# Side-chain recognition in a minibinder against a TfoX/Sxy family protein

A tryptophan on one of the target's strands marked the site, flanked by methionines and by a long loop rich in arginine. The target was a TfoX/Sxy family protein from an Actinomycetes bacterium, possibly a single domain of it, and its partner was a 92-residue minibinder. All structures and binding effects described here were computed, and none was measured.

Target sequence: MTDEPEAYRRLVEALLASDPAVSEAQMMGMPSLKLGSKMFGGLTGGHLVLRIGRGRAGELIESGRAKPFDPSGRDRPMKDWAMFPEPDDDWLALAEEAKGQTL

Starting binder sequence: SIEVKEYVLDLEVGDVDVEELAKAVSKVAKKYGMEMIAYESDDELLIILRLKLPGKEIIINVFHDLRSDGEKDPEKIAEKVEKFIEKVLKLN

This is the structural model for those sequences.
């Protein structure tokens, strides 16, 4: 059993409460967030990962707020995704932004 | 403490319905007892398949370049994935 960061549980509860199209899933044992049928986020190794668009992902990575998301570990990062390794109060706002770009 | 065997399959994929592609590959993954997750980007699709065995994990990373001239039939794409899975399993 893997402990989730409290910040992740808070953002999930907020999204589920505010948007009936949002659901939780488990994919390969990893917590995931879906808007309808499209996955836009989740938790990998205690790190929040979000599909937030390459323009925004690039900005966040360049500023040091996020890291490239490389789920295969082969230096082939997903351009539209970003990884947030440290729990932060702004995780909910970032998740809302990612959700909005998935519509 | 467990052995992880990782493999890569690179495919060129055309403009396909991601839900139909995910369904087609998911059926193949289920046939072989593999777990699956899929990550979409604007011009890539990454599917990761995992099979847990005693003392070992097999991981197949399927990279799909989303291109206009790539394969557009989800079932044909899934067939290529299945043939690769069978090849990997013969090695293990």
């Amino acid at each position: 059993m893997t402990d989730e960061p409290e910040a992740y549980r808070r953002l999930v509860e907020a999204l589920l409460a505010s948007d009936p199209a949002v659901s939780e899933a488990q994919m390969m044992g990893m917590p995931s967030l879906k808007l309808g049928s499209k996955m836009f986020g989740g938790l990998t190794g205690g790190h929040l990962v979000l599909r937030i668009g390459r323009g925004r992902a690039g900005e966040l990575i360049e500023s040091g707020r996020a890291k490239p998301f490389d789920p295969s570990g082969r230096d082939r990062p997903m351009k539209d995704w970003a990884m947030f390794p440290e729990p932060d109060d702004d995780w909910l706002a970032l998740a809302e932004e990612a959700k909005g770009q998935t519509l | 403490s467990i052995e992880v065997k990782e493999y890569v399959l690179d495919l060129e994929v055309g403009d396909v319905d991601v839900e139909e592609l995910a369904k087609a590959v998911s059926k193949v993954a289920k046939k072989y007892g593999m777990e699956m997750i899929a990550y979409e980007s604007d011009d890539e699709l990454l599917i990761i398949l995992r099979l847990k065995l005693p003392g070992k994990e097999i991981i197949i990373n399927v990279f799909h370049d989303l291109r206009s001239d790539g394969e557009k039939d989800p079932e044909k794409i899934a067939e290529k994935v299945e043939k690769f899975i069978e090849k990997v399993l013969k090695l293990n």

The binder's second strand lay against the target's methionines and that tryptophan, W81, while its first and fourth strands met the target loop carrying S72, R74 and R76. Each mutant carried one substitution in the binder and was compared with the baseline, the best design up to that point.

## S41R

Binder S41, on the second strand, rested against target D80. Arginine here was predicted to be severely damaging. It touched target M78, K79 and D80, but brought its positive charge close to R54 and K79. Repulsion probably outweighed any attraction to D80.

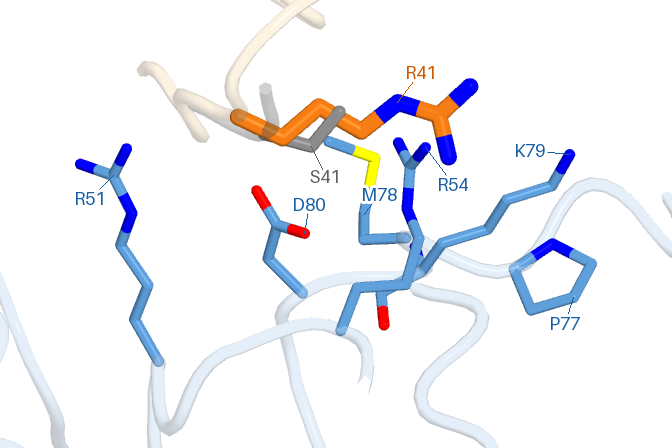
S41R near target R54, M78, K79 and D80, with the old side chain in gray, the new one in orange and target residues in blue. Each close-up shows one of several predicted models, with close polar atoms joined by dashes; a bond that most other predictions lack is treated as absent in the text.

## D42E

In the following binder loop, D42 sat near the like charge of target D80. Its replacement by glutamate was predicted to be neutral. E42 formed a salt bridge with target R54 and a backbone hydrogen bond to D80, but the persisting repulsion may have limited their value. The starting design remained the baseline.

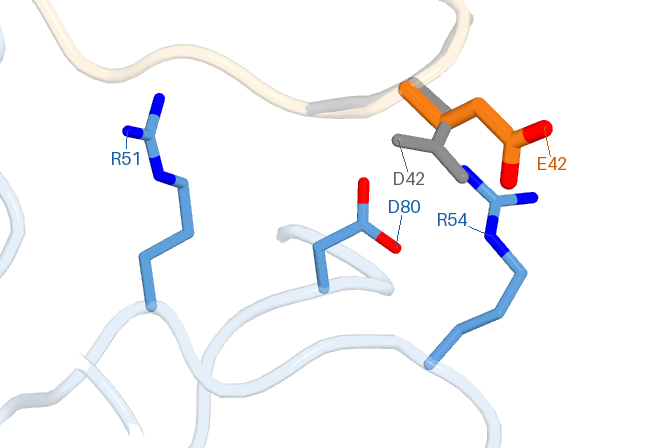
D42E with target R51, R54 and D80.

## E6N

E6, on the binder's first strand, formed a salt bridge with target R74. Asparagine was predicted to be tolerated, though without a gain. It hydrogen-bonded to the same arginine, suggesting that an uncharged polar partner sufficed.

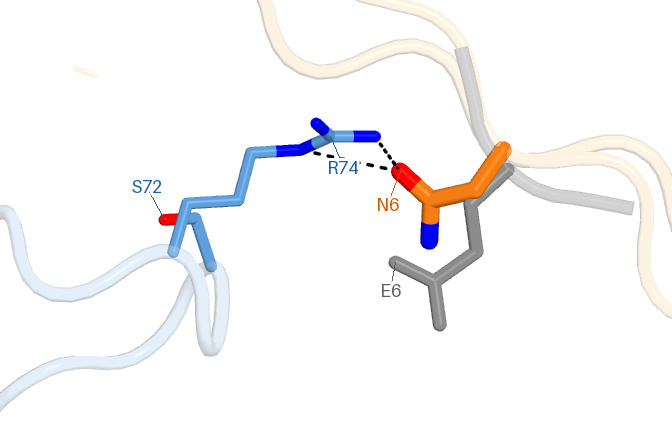
E6N beside target S72 and R74.

## N61F

N61, on the binder's fourth strand, lay against target S72. The phenylalanine mutant was a better predicted binder and became the baseline. Its ring touched both S72 and R74, plausibly covering the loop more fully with a flat face that suited arginine. Elsewhere, binder E19 gained a salt bridge with target K38, and binder I48 lost contact with target P71.

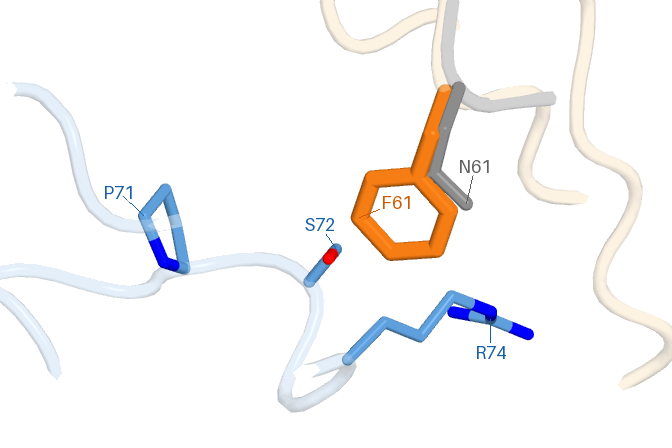
N61F against target P71, S72 and R74.

## E19D

In this baseline, E19 on the binder's first helix was paired with target K38. Shortening it to aspartate left predicted binding about the same. The salt bridge survived, so side-chain length seemed to matter little.

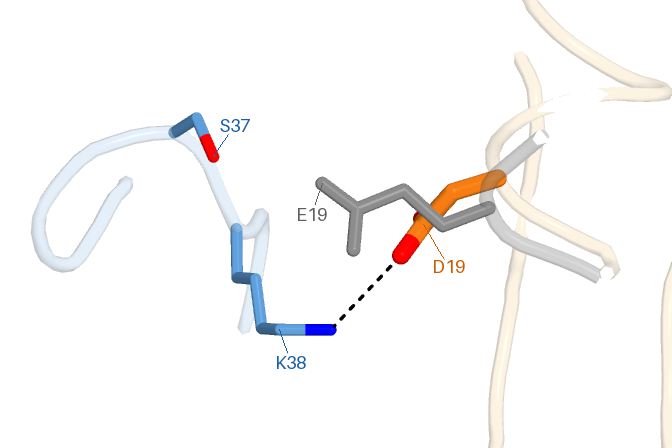
E19D near target S37 and K38.

## Y39E

Y39, on the binder's second strand, nestled among target M39, F69, P71 and W81 and hydrogen-bonded to T44. The glutamate substitution was predicted to be highly deleterious. The mutant could not be placed reliably on the target, leaving its contacts unknown. A carboxylate was probably a poor replacement for an aromatic ring in such nonpolar surroundings.

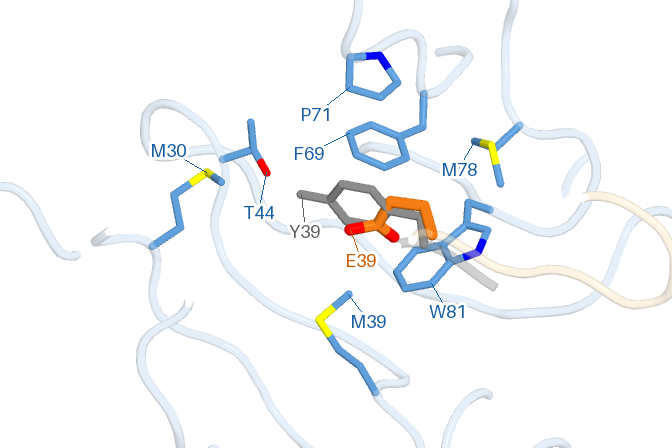
Y39E, overlaid on the earlier design's pose, among target M39, T44, F69, P71 and W81.

## L46M

On the binder's third strand, L46 touched target P71 and M78. Methionine was predicted to be neutral, and leucine was kept. The new side chain preserved both contacts and also reached target S72, suggesting that either nonpolar residue could fill the space.

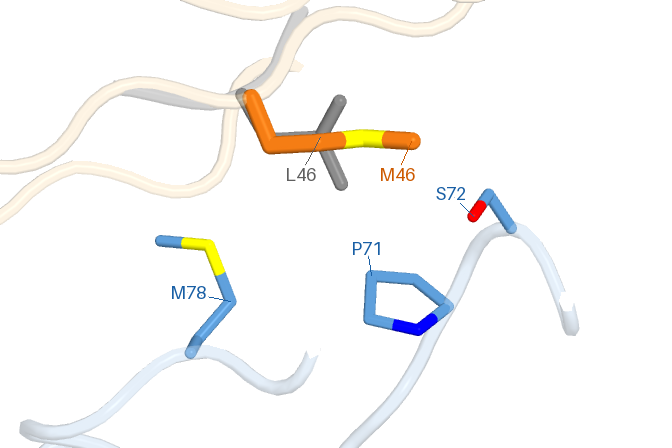
L46M with target P71, S72 and M78.

## E19A

Alanine next replaced binder E19, the partner of target K38. This substitution was predicted to be tolerated, with no real change. A19 made no lasting contact with the target, which implied that the salt bridge had contributed little.

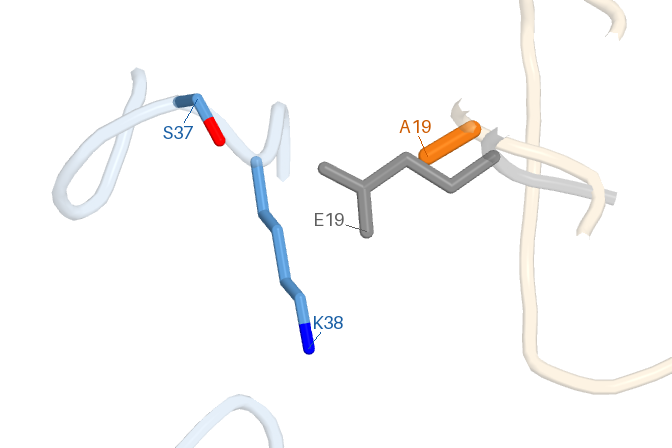
E19A near target S37 and K38.

## F61Q

Binder F61 lay against target S72 and R74. With glutamine in its place, the mutant was a poorer predicted binder. Q61 still touched S72 and hydrogen-bonded to its backbone and to R74. Nearby, binder L46 traded target M78 for S72, and binder F63 reached R74. Since both asparagine and glutamine fared worse than phenylalanine, a broad ring apparently served better here than an amide.

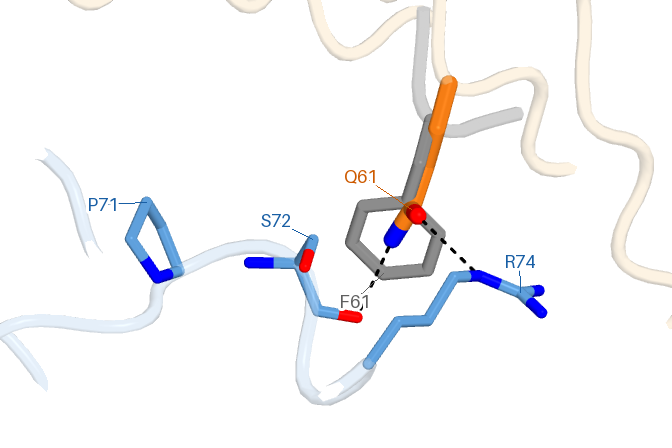
F61Q against target P71, S72 and R74.

## F63Q

Further along the binder's fourth strand, F63 contacted target S72 and R76. Glutamine was predicted to be damaging. It retained only R76, while binder F61 lost target R74, Y39 lost P71 and E19 lost K38. The ring may have helped seat the target loop against the binder's sheet.

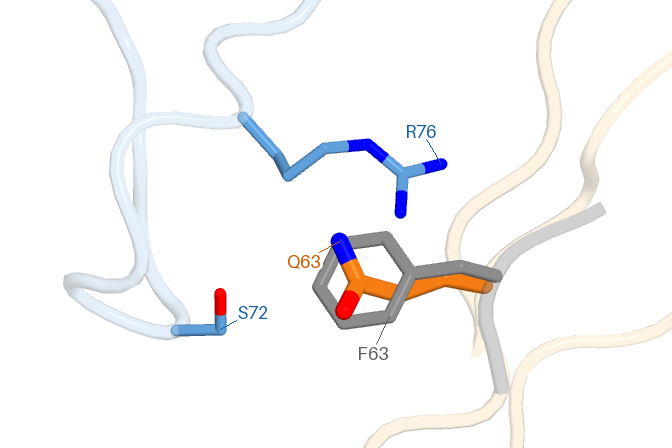
F63Q beside target S72 and R76.

## Y39G

Glycine removed the side chain of binder Y39, which had touched target M39, F69, P71 and W81 and hydrogen-bonded to T44. The result was a far poorer predicted binder, for which no trustworthy binding geometry emerged. As glycine introduced no charge, loss of the tyrosine itself was the likely common cause at this position, although glycine may also have destabilized the strand.

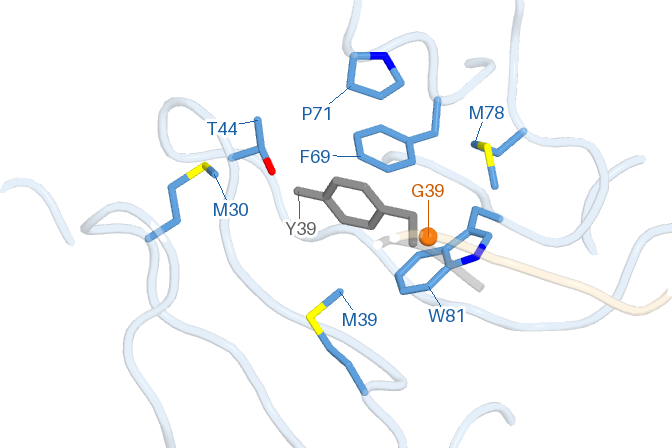
Y39G, overlaid on the earlier design's pose, among target M39, T44, F69, P71 and W81.

## F63L

Leucine took the place of binder F63, whose ring had touched target S72 and R76. It was predicted to be deleterious. Like glutamine, it kept R76 alone. Binder I48 and F61 gained contact with target P71, but Y39 lost it, and both E6 and F61 parted from target R74. Nonpolar character alone seemed insufficient, pointing to the ring's size or flatness.

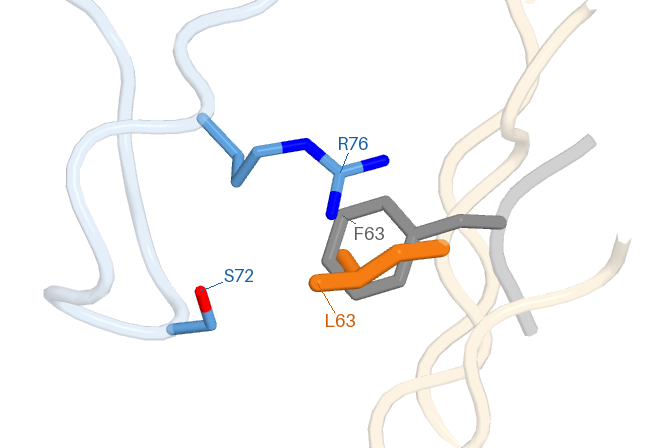
F63L beside target S72 and R76.

## S41D

In the N61F baseline, binder S41 touched and hydrogen-bonded to target D80. Aspartate was predicted to be advantageous, and this mutant became the baseline. D41 formed a salt bridge with target R54, hydrogen-bonded to the backbone of K79 and contacted M78 and D80. Binder E40 also gained a backbone hydrogen bond to target R51 and took over from E19 as the partner of K38. The positive surroundings that had disfavored arginine probably favored an acid, despite the nearby D80.

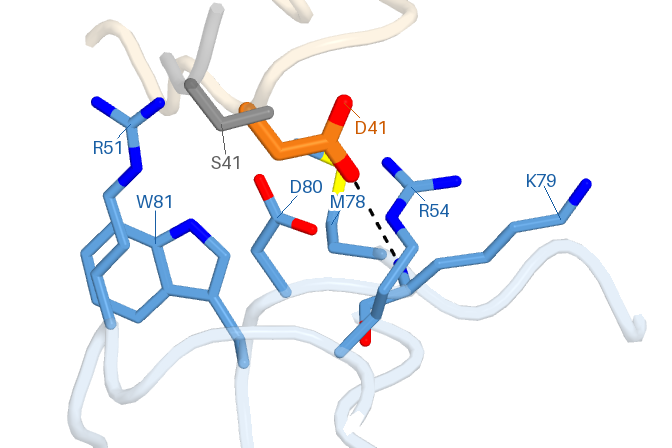
S41D among target R51, R54, M78, K79, D80 and W81.

## D41L

Leucine then replaced binder D41, which had engaged target R54, M78, D80 and the K79 backbone. The substitution was predicted to be strongly deleterious. L41 touched M78, K79 and D80 but could form neither the salt bridge nor the hydrogen bond, and binder D43 lost its salt bridge with K79. Charge pairing and hydrogen bonding seemed to matter more here than bulk.

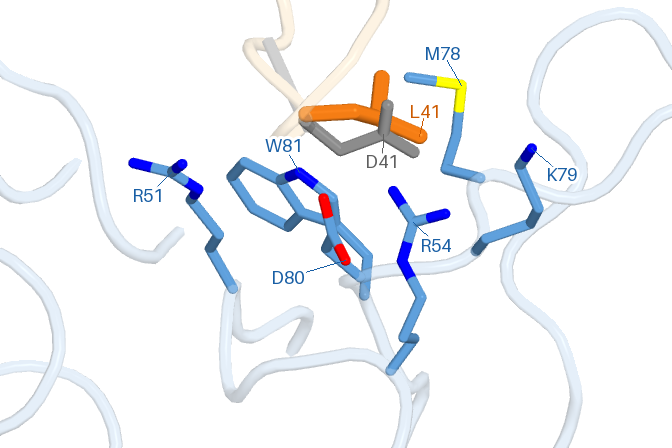
D41L among target R51, R54, M78, K79, D80 and W81.

## E19D with D41 in place

Binder E19, which now hydrogen-bonded to target S37, was again changed to aspartate. The predicted effect was neutral. D19 kept that bond and added a salt bridge with target K38, further suggesting that this pairing carried little weight.

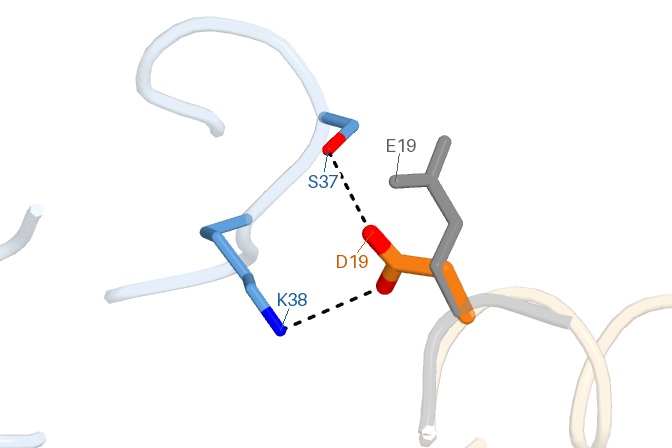
E19D near target S37 and K38.

## E44I

E44, on the binder's third strand, leaned against target M78. Isoleucine was predicted to be tolerated but no better, and was not carried forward. It kept the M78 contact, while binder F63 regained target S72 and Y39 lost P71. The contacts did not explain why a nonpolar residue gained nothing beside methionine.

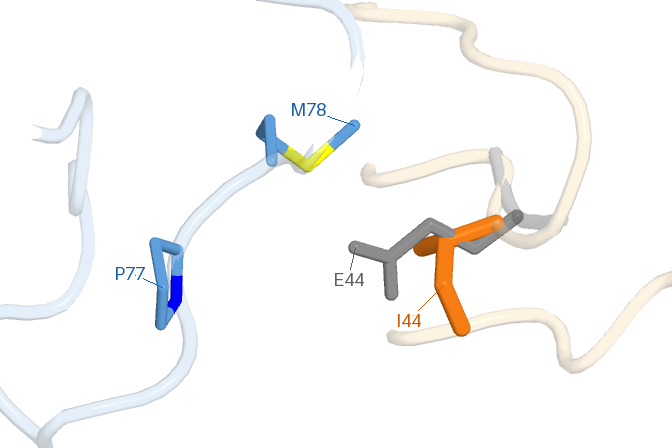
E44I beside target P77 and M78.

## The resulting design

The best design combined N61F and S41D. It was a far better predicted binder than the starting design, and its interface was modelled with confidence.

Final binder sequence: SIEVKEYVLDLEVGDVDVEELAKAVSKVAKKYGMEMIAYEDDDELLIILRLKLPGKEIIIFVFHDLRSDGEKDPEKIAEKVEKFIEKVLKLN

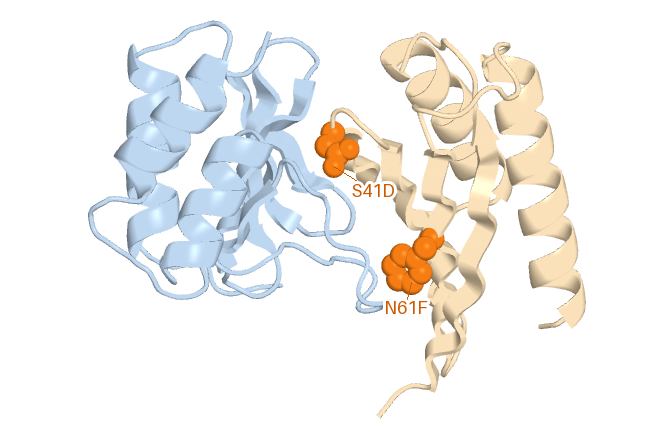
The whole final complex, with the target in pale blue, the binder in pale orange and the side chains of N61F and S41D as orange spheres.

## What the target asked of a binder

The predictions favored tyrosine at binder position 39, set among target M39, F69, P71 and W81. Beside it, binder I37 and I48 covered the target's methionine patch around M28, though neither was varied. Against the target's S72–R76 loop, phenylalanine was preferred at binder positions 61 and 63. In the final model these rings touched S72 and R76 respectively, but their exact contacts shifted between designs.

At binder position 41, the predictions favored aspartate, which reached target R54 and the K79 backbone as part of an acidic run from E40 to D43. Binder positions 6, 19, 42, 44 and 46 accepted the alternatives tried, and extra salt bridges at 19 and 42 brought no predicted gain. The substitutions to avoid were those that removed the ring at 39, put an amide at 61, put glutamine or leucine at 63, or placed a positive or bulky nonpolar side chain at 41.